# Mutating an antibody Fv against an actinomycete VOC domain-containing protein

Target sequence: MAGGRDPRTRLDALARRRQRMTVRGIDHVGVTVPDLDAATEFFARAFGAEVLYDTLPRAHGPKGGWATERRLGVPQGTAEVAVRMLRLPNGPGIELFEFSGPRQGGAALPCDLGWQHVALYVDDLDEALRMVMEAGGVWLSEPVPLPGPEAGERNRFAYCRTPWGGTVELLTYPDAQPYEKETDQRRWRP

Starting heavy (HC) and light (LC) variable domains: VH: EVQLVESGGGLVQPGGSLRLSCVASGFALRYYPVNWVRQAPGKGLEWLSYINRDSSLIYYADSVKGRFTISRDNAKNSMYLQMNSLRAEDTAVYYCVRSGTDDYPWEGSIILGSWGQGTLVTVSS VL: DIVMTQSPLSLPVTPGEPASISCRSSQSLEDDGIIYLDWYLQKPGQSPQLLIYLASNRASGVPDRFSGSGSGTDFTLKISRVEAEDVGVYYCMQTVNGATFGQGTRLEIK

This is the structural model for those sequences.
């Protein structure tokens, strides 16, 4: 056949190639906490998280040494005390780390360089904020409208802090978002 | 093509100081941990110090801890060893060494993959 | 402190014959399934060069007559057929906690 390729067959092939790309999405996020058991309780009470497994049970003793330090890029003398994978009702996991060592700073502010926050989708934003506060977290501001390309009459968000100072965004967007008129691509949705 | 060239060696009196320099060429030093290793005349090899690519993790052998300081300047493709309070037993050829190889380039490696020619430091009255 | 002990310290070998160098550590060199033991050769008048990394991996350009093996605290470098260019001092090195060389094994042609 001298007639070139069917455009739809080519588009299907490109879609299959994109599905086999190296990165398929966020698998989990890691969080360093001061007390792994207390943090587990916070995530369970605030967000319905459940323990999936322990990669380093506390009973096994701390894991440290120079090979660990090089692998993780942590200061000399730092050890992993306990490591736990949590699951949320949907979406990527949350991996909790508790460290010991001579150098550990407090929680980063959102203006510090690095990963700033994670966002959790909720159906009822007011209820979700109440559950965070009852679990020991801190509400930073009242719910406000999502901005610009995300805007909608019922599309709202709020930032809160975990008991150890980590920043979490809670958001809901039941209304259509303006960016959807500008592209066929869509946000991942739980 | 990958080269590391040390300089700054020489004769120094006990208690003195020297600063060794190492200039890399044929590759970007910023991607690799770097080390200093020495060899006293007629003796074996002694690892001295390691610094990772962004200087956030630094190690020293006990024999030099507190007296020697490793550093790097990635913009100049260079690394350094500041040697203070020198002693006769510090007399050696000093090598700068890039960690990793083409086959195992991973950050955090202390696989001593690429060596300079060395520079001689003699500590003598 | 991890002590690295090589044997023999001197190894005269007839060309074409095999050679074997032992390296023992005072504690395990394994961490998370990785064995932090490397081998180096310093030929006469030259800087050291990497031969074997992480117990058994040959560095690029190293002939396949060189092989490394071992686990835990006991490691071996083997040369299946020694050639004249193999003359020099062989060092093992651990990097699981700090970095420590063995005292060296001088390989010479008889």
């Amino acid at each position: 056949m001298a007639g070139g390729r069917d455009p739809r067959t080519r588009l299907d092939a490109l879609a299959r190639r994109r599905q086999r790309m190296t990165v398929r999405g966020i698998d989990h996020v890691g969080v360093t906490v001061p007390d792994l058991d207390a943090a587990t309780e916070f995530f369970a009470r605030a967000f319905g998280a459940e323990v999936l497994y322990d990669t380093l049970p506390r009973a096994h003793g701390p894991k440290g040494g120079w090979a660990t330090e090089r692998r993780l890029g942590v200061p000399q003398g730092t050890a992993e005390v306990a490591v736990r994978m949590l699951r949320l009702p949907n979406g990527p996991g949350i991996e909790l780390f508790e460290f010991s060592g001579p150098r550990q700073g407090g929680a980063a502010l959102p203006c510090d360089l690095g990963w700033q926050h994670v966002a959790l989708y909720v159906d009822d934003l007011d209820e979700a904020l109440r559950m965070v506060m009852e679990a020991g977290g801190v509400w930073l501001s009242e719910p406000v409208p999502l901005p610009g390309p995300e805007a909608g009459e019922r599309n709202r968000f709020a930032y809160c802090r975990t008991p150890w100072g980590g920043t979490v965004e809670l958001l809901t967007y039941p209304d259509a978002q303006p960016y959807e008129k500008e592209t066929d691509q869509r946000r991942w949705r739980p | 093509e990958v080269q590391l060239v040390e300089s700054g060696g020489g004769l120094v009196q006990p208690g003195g100081s020297l600063r060794l320099s190492c200039v890399a060429s044929g590759f970007a030093l910023r991607y690799y941990p770097v080390n200093w290793v020495r060899q006293a005349p007629g003796k074996g090899l002694e690892w001295l110090s390691y610094i990772n690519r962004d200087s956030s993790l630094i190690y020293y052998a006990d024999s030099v801890k507190g007296r020697f300081t490793i550093s790097r300047d990635n913009a100049k493709n260079s690394m350094y060893l500041q040697m203070n309070s020198l002693r006769a037993e510090d007399t050696a050829v000093y090598y700068c060494v890039r960690s990793g190889t083409d086959d195992y380039p991973w950050e955090g490696s202390i696989i001593l993959g690429s060596w300079g020619q060395g520079t001689l430091v003699t500590v003598s009255s | 402190d991890i002590v690295m002990t090589q044997s023999p310290l001197s190894l005269p070998v007839t060309p074409g014959e095999p050679a074997s160098i032992s390296c023992r550590s005072s504690q395990s060199l394994e961490d998370d399934g990785i064995i932090y033991l490397d081998w180096y050769l310093q030929k006469p008048g030259q800087s050291p060069q990497l031969l074997i990394y992480l117990a058994s991996n040959r560095a690029s350009g190293v002939p396949d007559r060189f092989s490394g093996s071992g686990s835990g605290t006991d490691f071996t470098l083997k040369i299946s057929r020694v050639e004249a260019e193999d003359v020099g001092v062989y060092y093992c090195m651990q990097t699981v906690n700090g970095a420590t060389f063995g005292q060296g094994t001088r390989l010479e042609i008889k």

The site on this VOC domain-containing protein is a helical stretch, Trp66 to Arg71, and its flanking loops. Antibody residues are marked HC or LC and numbered sequentially along each chain; unmarked residues are the target's. All structures and binding outcomes here come from computation, not experiment. Each round mutates the best design so far, the parent, and is compared with it.

## Round 1: HC tyrosine 59 to glutamine, LC tyrosine 36 to proline

HC Tyr59, in CDR-H2, packs against Trp66, Arg70 and Gln76 and hydrogen-bonds to Glu69 and the Trp66 backbone. LC Tyr36, in CDR-L1, touches Ala67 and hydrogen-bonds to Arg71. The pair is predicted to diminish binding sharply. No reliable pose emerges, and either lost ring could be responsible.

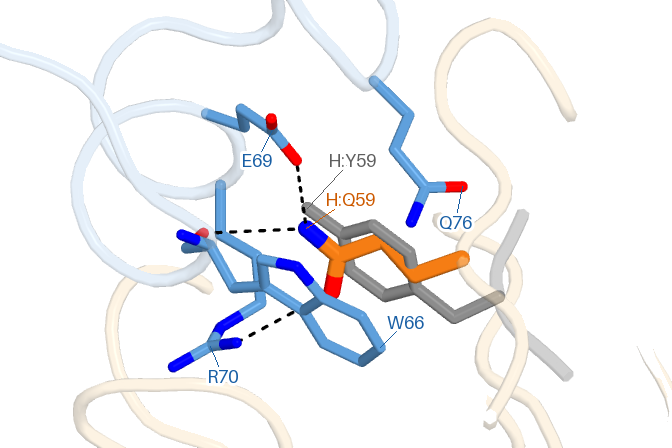
HC tyrosine 59 to glutamine beside Trp66, Glu69, Arg70 and Gln76, with the old side chain gray, the new orange and target residues blue. In every panel, a dashed line is a polar contact in that particular model; the text counts only contacts that most of the models share.

## Round 2: HC tyrosine 59 to leucine

The same HC tyrosine, lying against Trp66 and Arg70, now changes alone. Leucine is predicted to diminish binding greatly and leaves the pose uncertain. Hydrophobicity seems insufficient without a broad ring or hydrogen-bonding group.

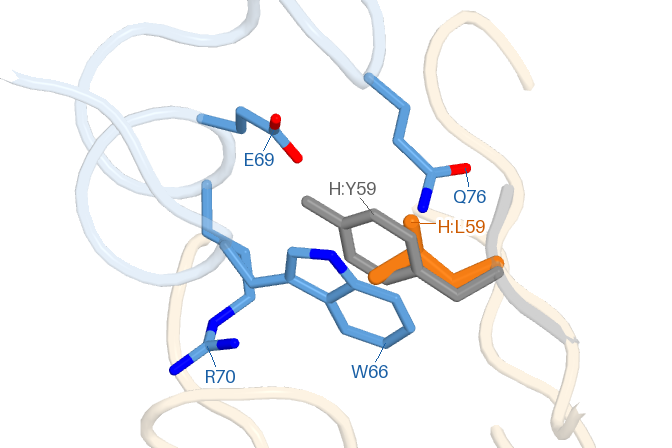
HC tyrosine 59 to leucine, overlaid on the parent's pose near Trp66 and Arg70.

## Round 3: HC leucine 57 to tryptophan, LC isoleucine 34 to glycine, LC glycine 98 to asparagine

HC Leu57 rests on Glu69, Arg70 and Pro75. LC Ile34 grazes Arg71, and LC Gly98, in CDR-L3, grazes Trp66. Together the mutations are predicted to diminish binding. Tryptophan may be too bulky, but no dependable pose supports that inference.

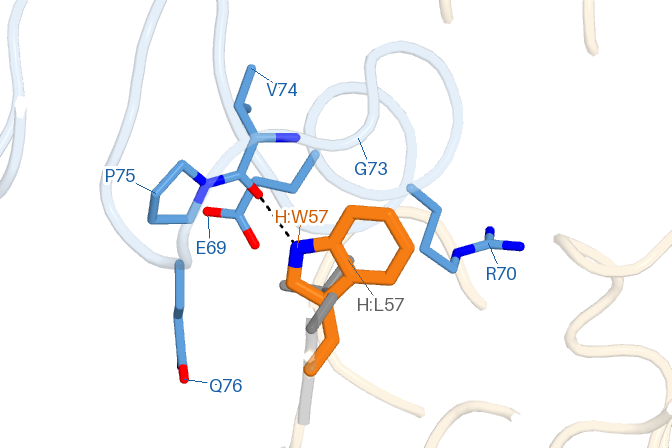
HC leucine 57 to tryptophan near Glu69, Arg70 and Pro75.

## Round 4: HC isoleucine 58 to proline, HC proline 105 to tyrosine, LC aspartate 32 to glutamate

HC Ile58 brushes Gln76, HC Pro105 has no lasting target contact, and LC Asp32 forms salt bridges with Lys63 and Arg71. This combination is predicted to boost binding and becomes the parent.

LC Glu32 keeps the Lys63 bridge but only packs against Arg71, while the HC replacements add no contacts. The pose shifts: HC Tyr50 and HC Leu57 leave Arg70, the latter gaining Gly73 and Val74, and HC Tyr59 packs on Glu69 but loses its bond to Trp66. This reseating may explain the gain, though no single mutation can be credited.

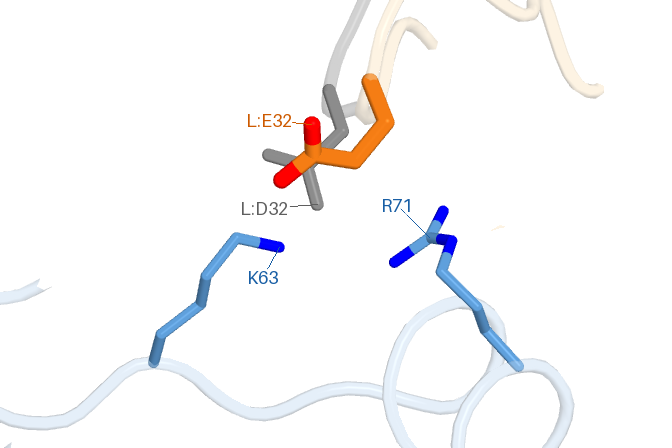
LC aspartate 32 to glutamate beside Lys63 and Arg71.

## Round 5: HC tyrosine 59 to threonine

HC Tyr59 now contacts Trp66, Glu69 and Gln76 and hydrogen-bonds to the Val74 backbone. Threonine is predicted to diminish binding. It still touches Trp66 and Gln76 but loses Glu69 and Val74, probably for lack of reach.

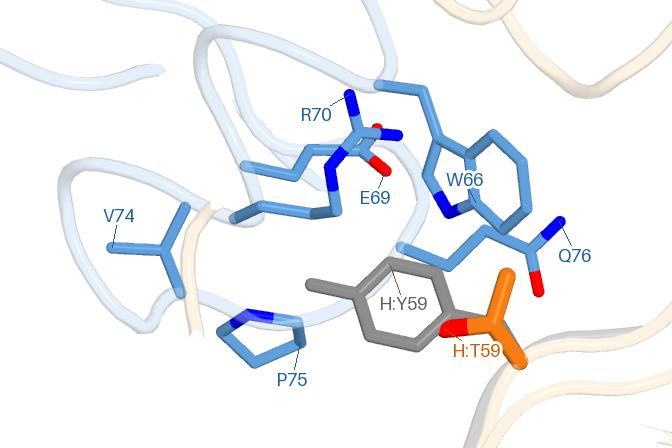
HC tyrosine 59 to threonine among Trp66, Glu69, Val74 and Gln76.

## Round 6: HC tyrosine 59 to aspartate, LC threonine 95 to aspartate, LC asparagine 97 to methionine

HC Tyr59 bridges helix and loop. LC Thr95 bonds to Arg70 through its backbone, and LC Asn97 touches Gly65 and bonds to the Trp66 backbone. The set is predicted to diminish binding severely, with no trustworthy pose. One plausible cause is an acid replacing the ring beside Glu69.

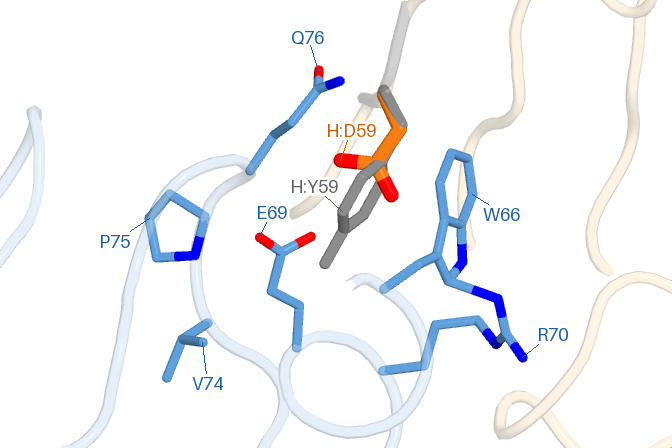
HC tyrosine 59 to aspartate, overlaid on the parent's pose near Trp66 and Glu69.

## Round 7: HC glycine 113 to serine, LC glutamate 32 to tyrosine

HC Gly113 makes no steady target contact, whereas LC Glu32 pairs with Lys63 and packs on Arg71. The mutations are predicted to diminish binding. HC Ser113 stays clear, and LC Tyr32 keeps the packing but loses the salt bridge, suggesting that this basic patch prefers an acid.

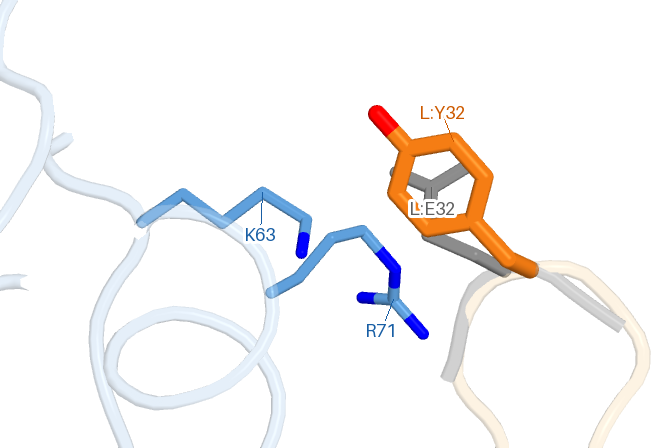
LC glutamate 32 to tyrosine beside Lys63 and Arg71.

## Round 8: HC tyrosine 59 to asparagine, LC glycine 98 to lysine

Both original residues meet Trp66, HC Tyr59 closely and LC Gly98 marginally. Replacing them is predicted to diminish binding steeply. The complex cannot be modelled with confidence, but the result fits the earlier losses with smaller residues at HC 59.

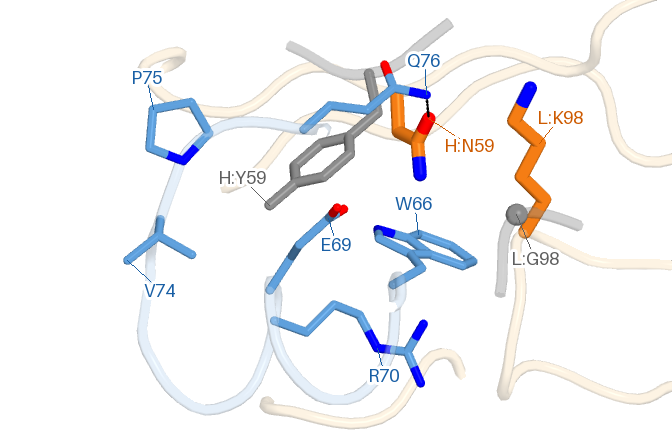
HC tyrosine 59 to asparagine and LC glycine 98 to lysine around Trp66 and Gln76.

## Round 9: HC leucine 57 to tyrosine, HC isoleucine 110 to methionine, LC glycine 98 to tyrosine

HC Leu57 lies along Gly73, Val74 and Pro75, HC Ile110 in CDR-H3 contacts Trp66 and Arg70, and LC Gly98 skims Trp66. This trio is predicted to diminish binding substantially. The added rings may crowd the interface, although the pose is too uncertain to tell.

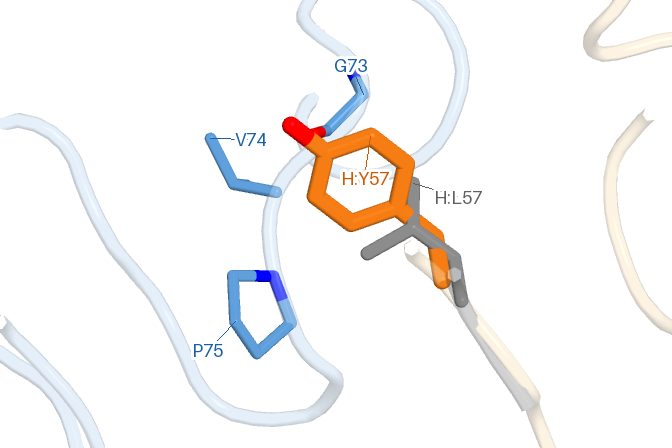
HC leucine 57 to tyrosine by Gly73, Val74 and Pro75.

## Round 10: HC leucine 57 to glutamine, HC tyrosine 59 to valine, LC glutamate 32 to tyrosine

HC Leu57 and HC Tyr59 hold the loop around Val74, while LC Glu32 pairs with Lys63. Changing all three is predicted to diminish binding drastically, and no convincing pose remains. Losses of hydrophobic packing and charge pairing may add up.

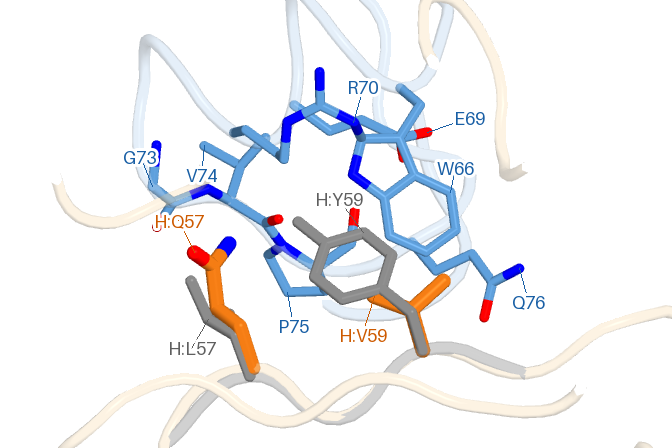
HC tyrosine 59 to valine and HC leucine 57 to glutamine, overlaid on the parent's pose near Trp66, Val74 and Pro75.

## Round 11: LC glycine 98 to isoleucine

Lacking a side chain, LC Gly98 scarcely reaches Trp66. Isoleucine is predicted to boost binding and is carried forward. It packs on Trp66, probably helping by covering the indole with nonpolar surface. LC Thr95 also gains packing on Trp66 and LC Glu32 on Lys63, while LC Asn97 leaves Gly65.

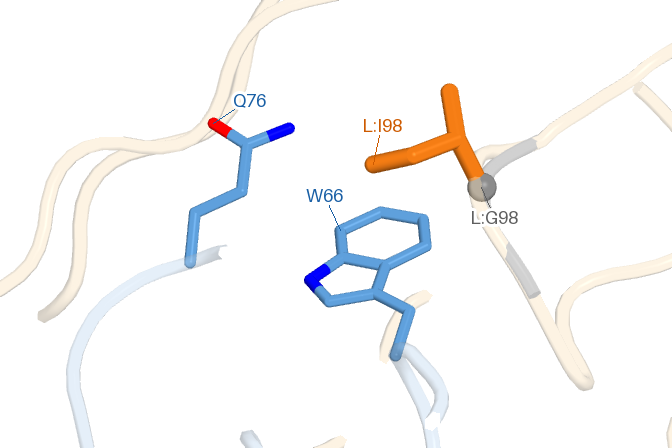
LC glycine 98 to isoleucine near Trp66 and Gln76, with the parent overlaid on the new pose.

## Round 12: HC tyrosine 59 to tryptophan, HC glycine 113 to serine

HC Tyr59 spans Trp66, Glu69, Val74 and Gln76; HC Gly113 has no stable contact. The pair is predicted to boost binding, giving a new parent. HC Trp59 retains the packing, adds Arg70 and hydrogen-bonds to Glu69 instead of Val74. With HC Ser113 still off the target, the broader ring is the likelier cause, though it is not tested alone.

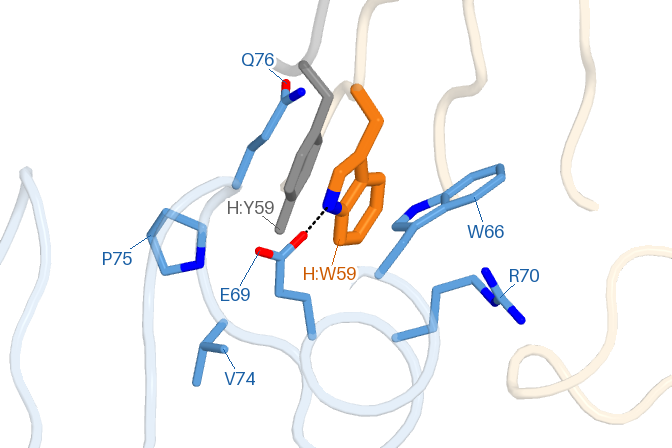
HC tyrosine 59 to tryptophan among Trp66, Glu69, Arg70 and Gln76.

## Round 13: HC tyrosine 104 to aspartate, LC isoleucine 98 to valine

HC Tyr104 has no persistent target contact, and LC Ile98 packs on Trp66. Predicted binding is essentially unchanged, so the parent stays. HC Asp104 remains clear and LC Val98 only brushes Trp66 and Gln76, but LC Ala99 now packs on Trp66, perhaps compensating.

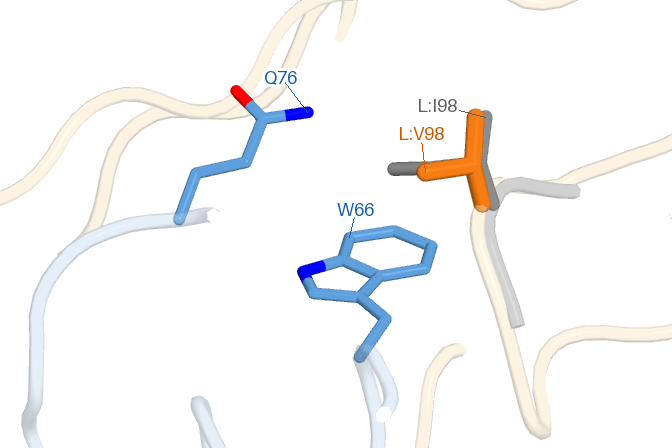
LC isoleucine 98 to valine near Trp66 and Gln76.

## Round 14: HC isoleucine 110 to threonine, LC asparagine 97 to glutamine

HC Ile110 sits against Trp66 and Arg70, and LC Asn97 bonds to the Trp66 backbone. These mutations are predicted to boost binding, and both are kept. HC Thr110 touches the same residues, while LC Gln97 loses the bond and merely skims Gly65 and Trp66. The contacts do not explain the gain.

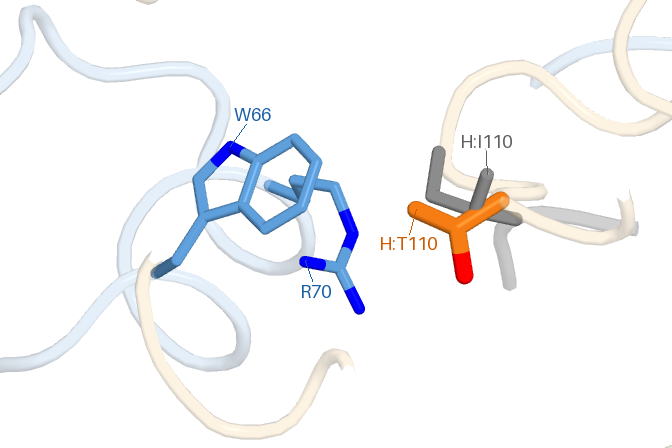
HC isoleucine 110 to threonine beside Trp66 and Arg70.

## Round 15: LC glutamate 32 to aspartate, LC isoleucine 98 to glycine

LC Glu32 now packs and forms a salt bridge with Arg71, and LC Ile98 covers Trp66. Restoring the starting residues is predicted to diminish binding. LC Asp32 bridges both Lys63 and Arg71, but LC Gly98 hardly contacts Trp66. Given round 11, the lost packing is the probable cause.

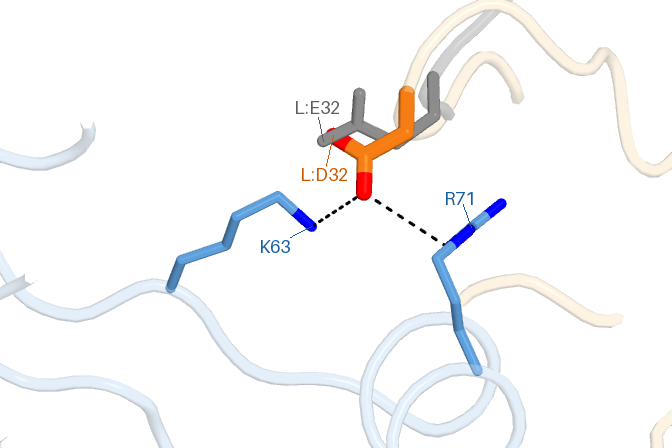
LC glutamate 32 to aspartate beside Lys63 and Arg71.

## Round 16: HC arginine 53 to tyrosine, LC tyrosine 36 to lysine, LC alanine 99 to valine

HC Arg53 makes no steady contact, LC Tyr36 rests on Ala67, and LC Ala99 grazes Trp66. The combination is predicted to diminish binding strongly. HC Tyr53 stays clear and LC Val99 packs on Trp66, but LC Lys36 lies near Arg70 and Arg71, where repulsion is likely. HC Ser109 gains a bond to Arg70 as HC Gly108 loses one; HC Trp47 leaves Trp66, and LC Asp31 loses its Lys63 bridge.

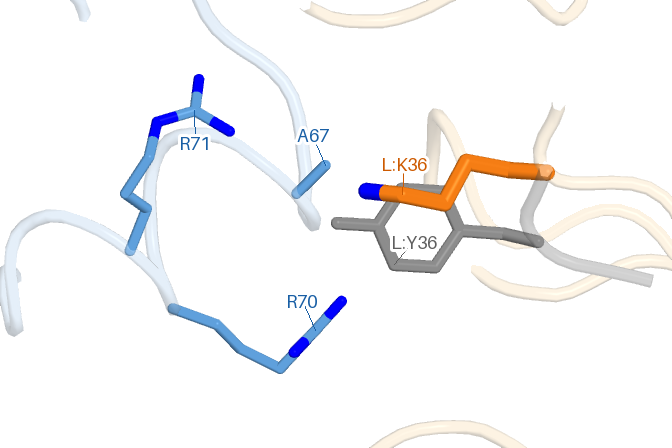
LC tyrosine 36 to lysine near Ala67, Arg70 and Arg71.

## Round 17: HC arginine 53 to tryptophan, HC proline 58 to glutamine

HC Arg53 does not engage the target steadily, and HC Pro58 only brushes Gln76. Predicted binding holds about level, and the parent is retained. Contacts at both positions are unchanged, suggesting that they are peripheral.

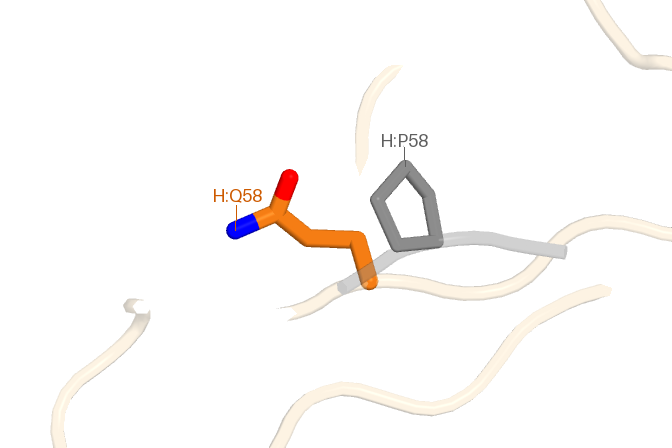
HC proline 58 to glutamine, with no target residue near enough to draw.

## The final design and the target's preferences

The best design, from round 14: VH: EVQLVESGGGLVQPGGSLRLSCVASGFALRYYPVNWVRQAPGKGLEWLSYINRDSSLPWYADSVKGRFTISRDNAKNSMYLQMNSLRAEDTAVYYCVRSGTDDYYWEGSTILSSWGQGTLVTVSS VL: DIVMTQSPLSLPVTPGEPASISCRSSQSLEDEGIIYLDWYLQKPGQSPQLLIYLASNRASGVPDRFSGSGSGTDFTLKISRVEAEDVGVYYCMQTVQIATFGQGTRLEIK

It carries HC Pro58, Trp59, Tyr105, Thr110 and Ser113, with LC Glu32, Gln97 and Ile98. Its interface is modelled confidently, and together these mutations are predicted to boost binding greatly over the start.

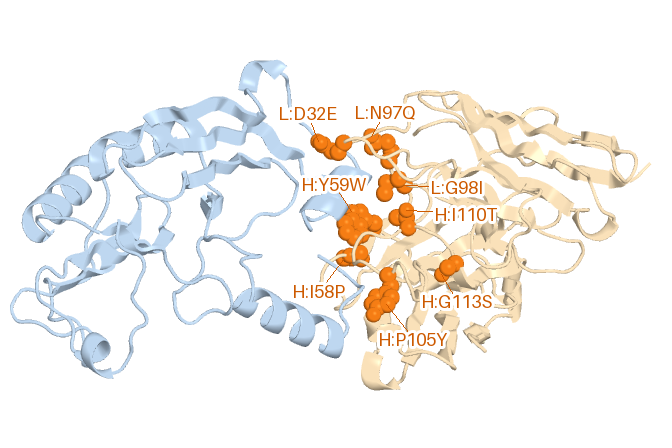
The final complex, target pale blue and antibody pale orange, with side chains that differ from the start as orange spheres.

The predictions favor surrounding Trp66, chiefly with a large aromatic at HC 59 that can also hydrogen-bond and a branched hydrophobe at LC 98. HC Trp47, HC Tyr50, HC Thr110 and LC Thr95 complete that enclosure. They also favor leucine at HC 57 against Gly73 to Pro75, acids at LC 31 and LC 32 facing Lys63 and Arg71, and tyrosine at LC 36 on Ala67. Backbone hydrogen bonds tie HC Gly108 and LC Thr95 to Arg70, LC Val96 to Trp66 and Ala67, and HC Tyr60 to Gln76.

The clearest things to avoid are smaller, nonaromatic residues at HC 59 and glycine at LC 98. On evidence from combined mutations only, the predictions also disfavor rings at HC 57, loss of the LC 32 acid, and positive charge beside Arg70 and Arg71.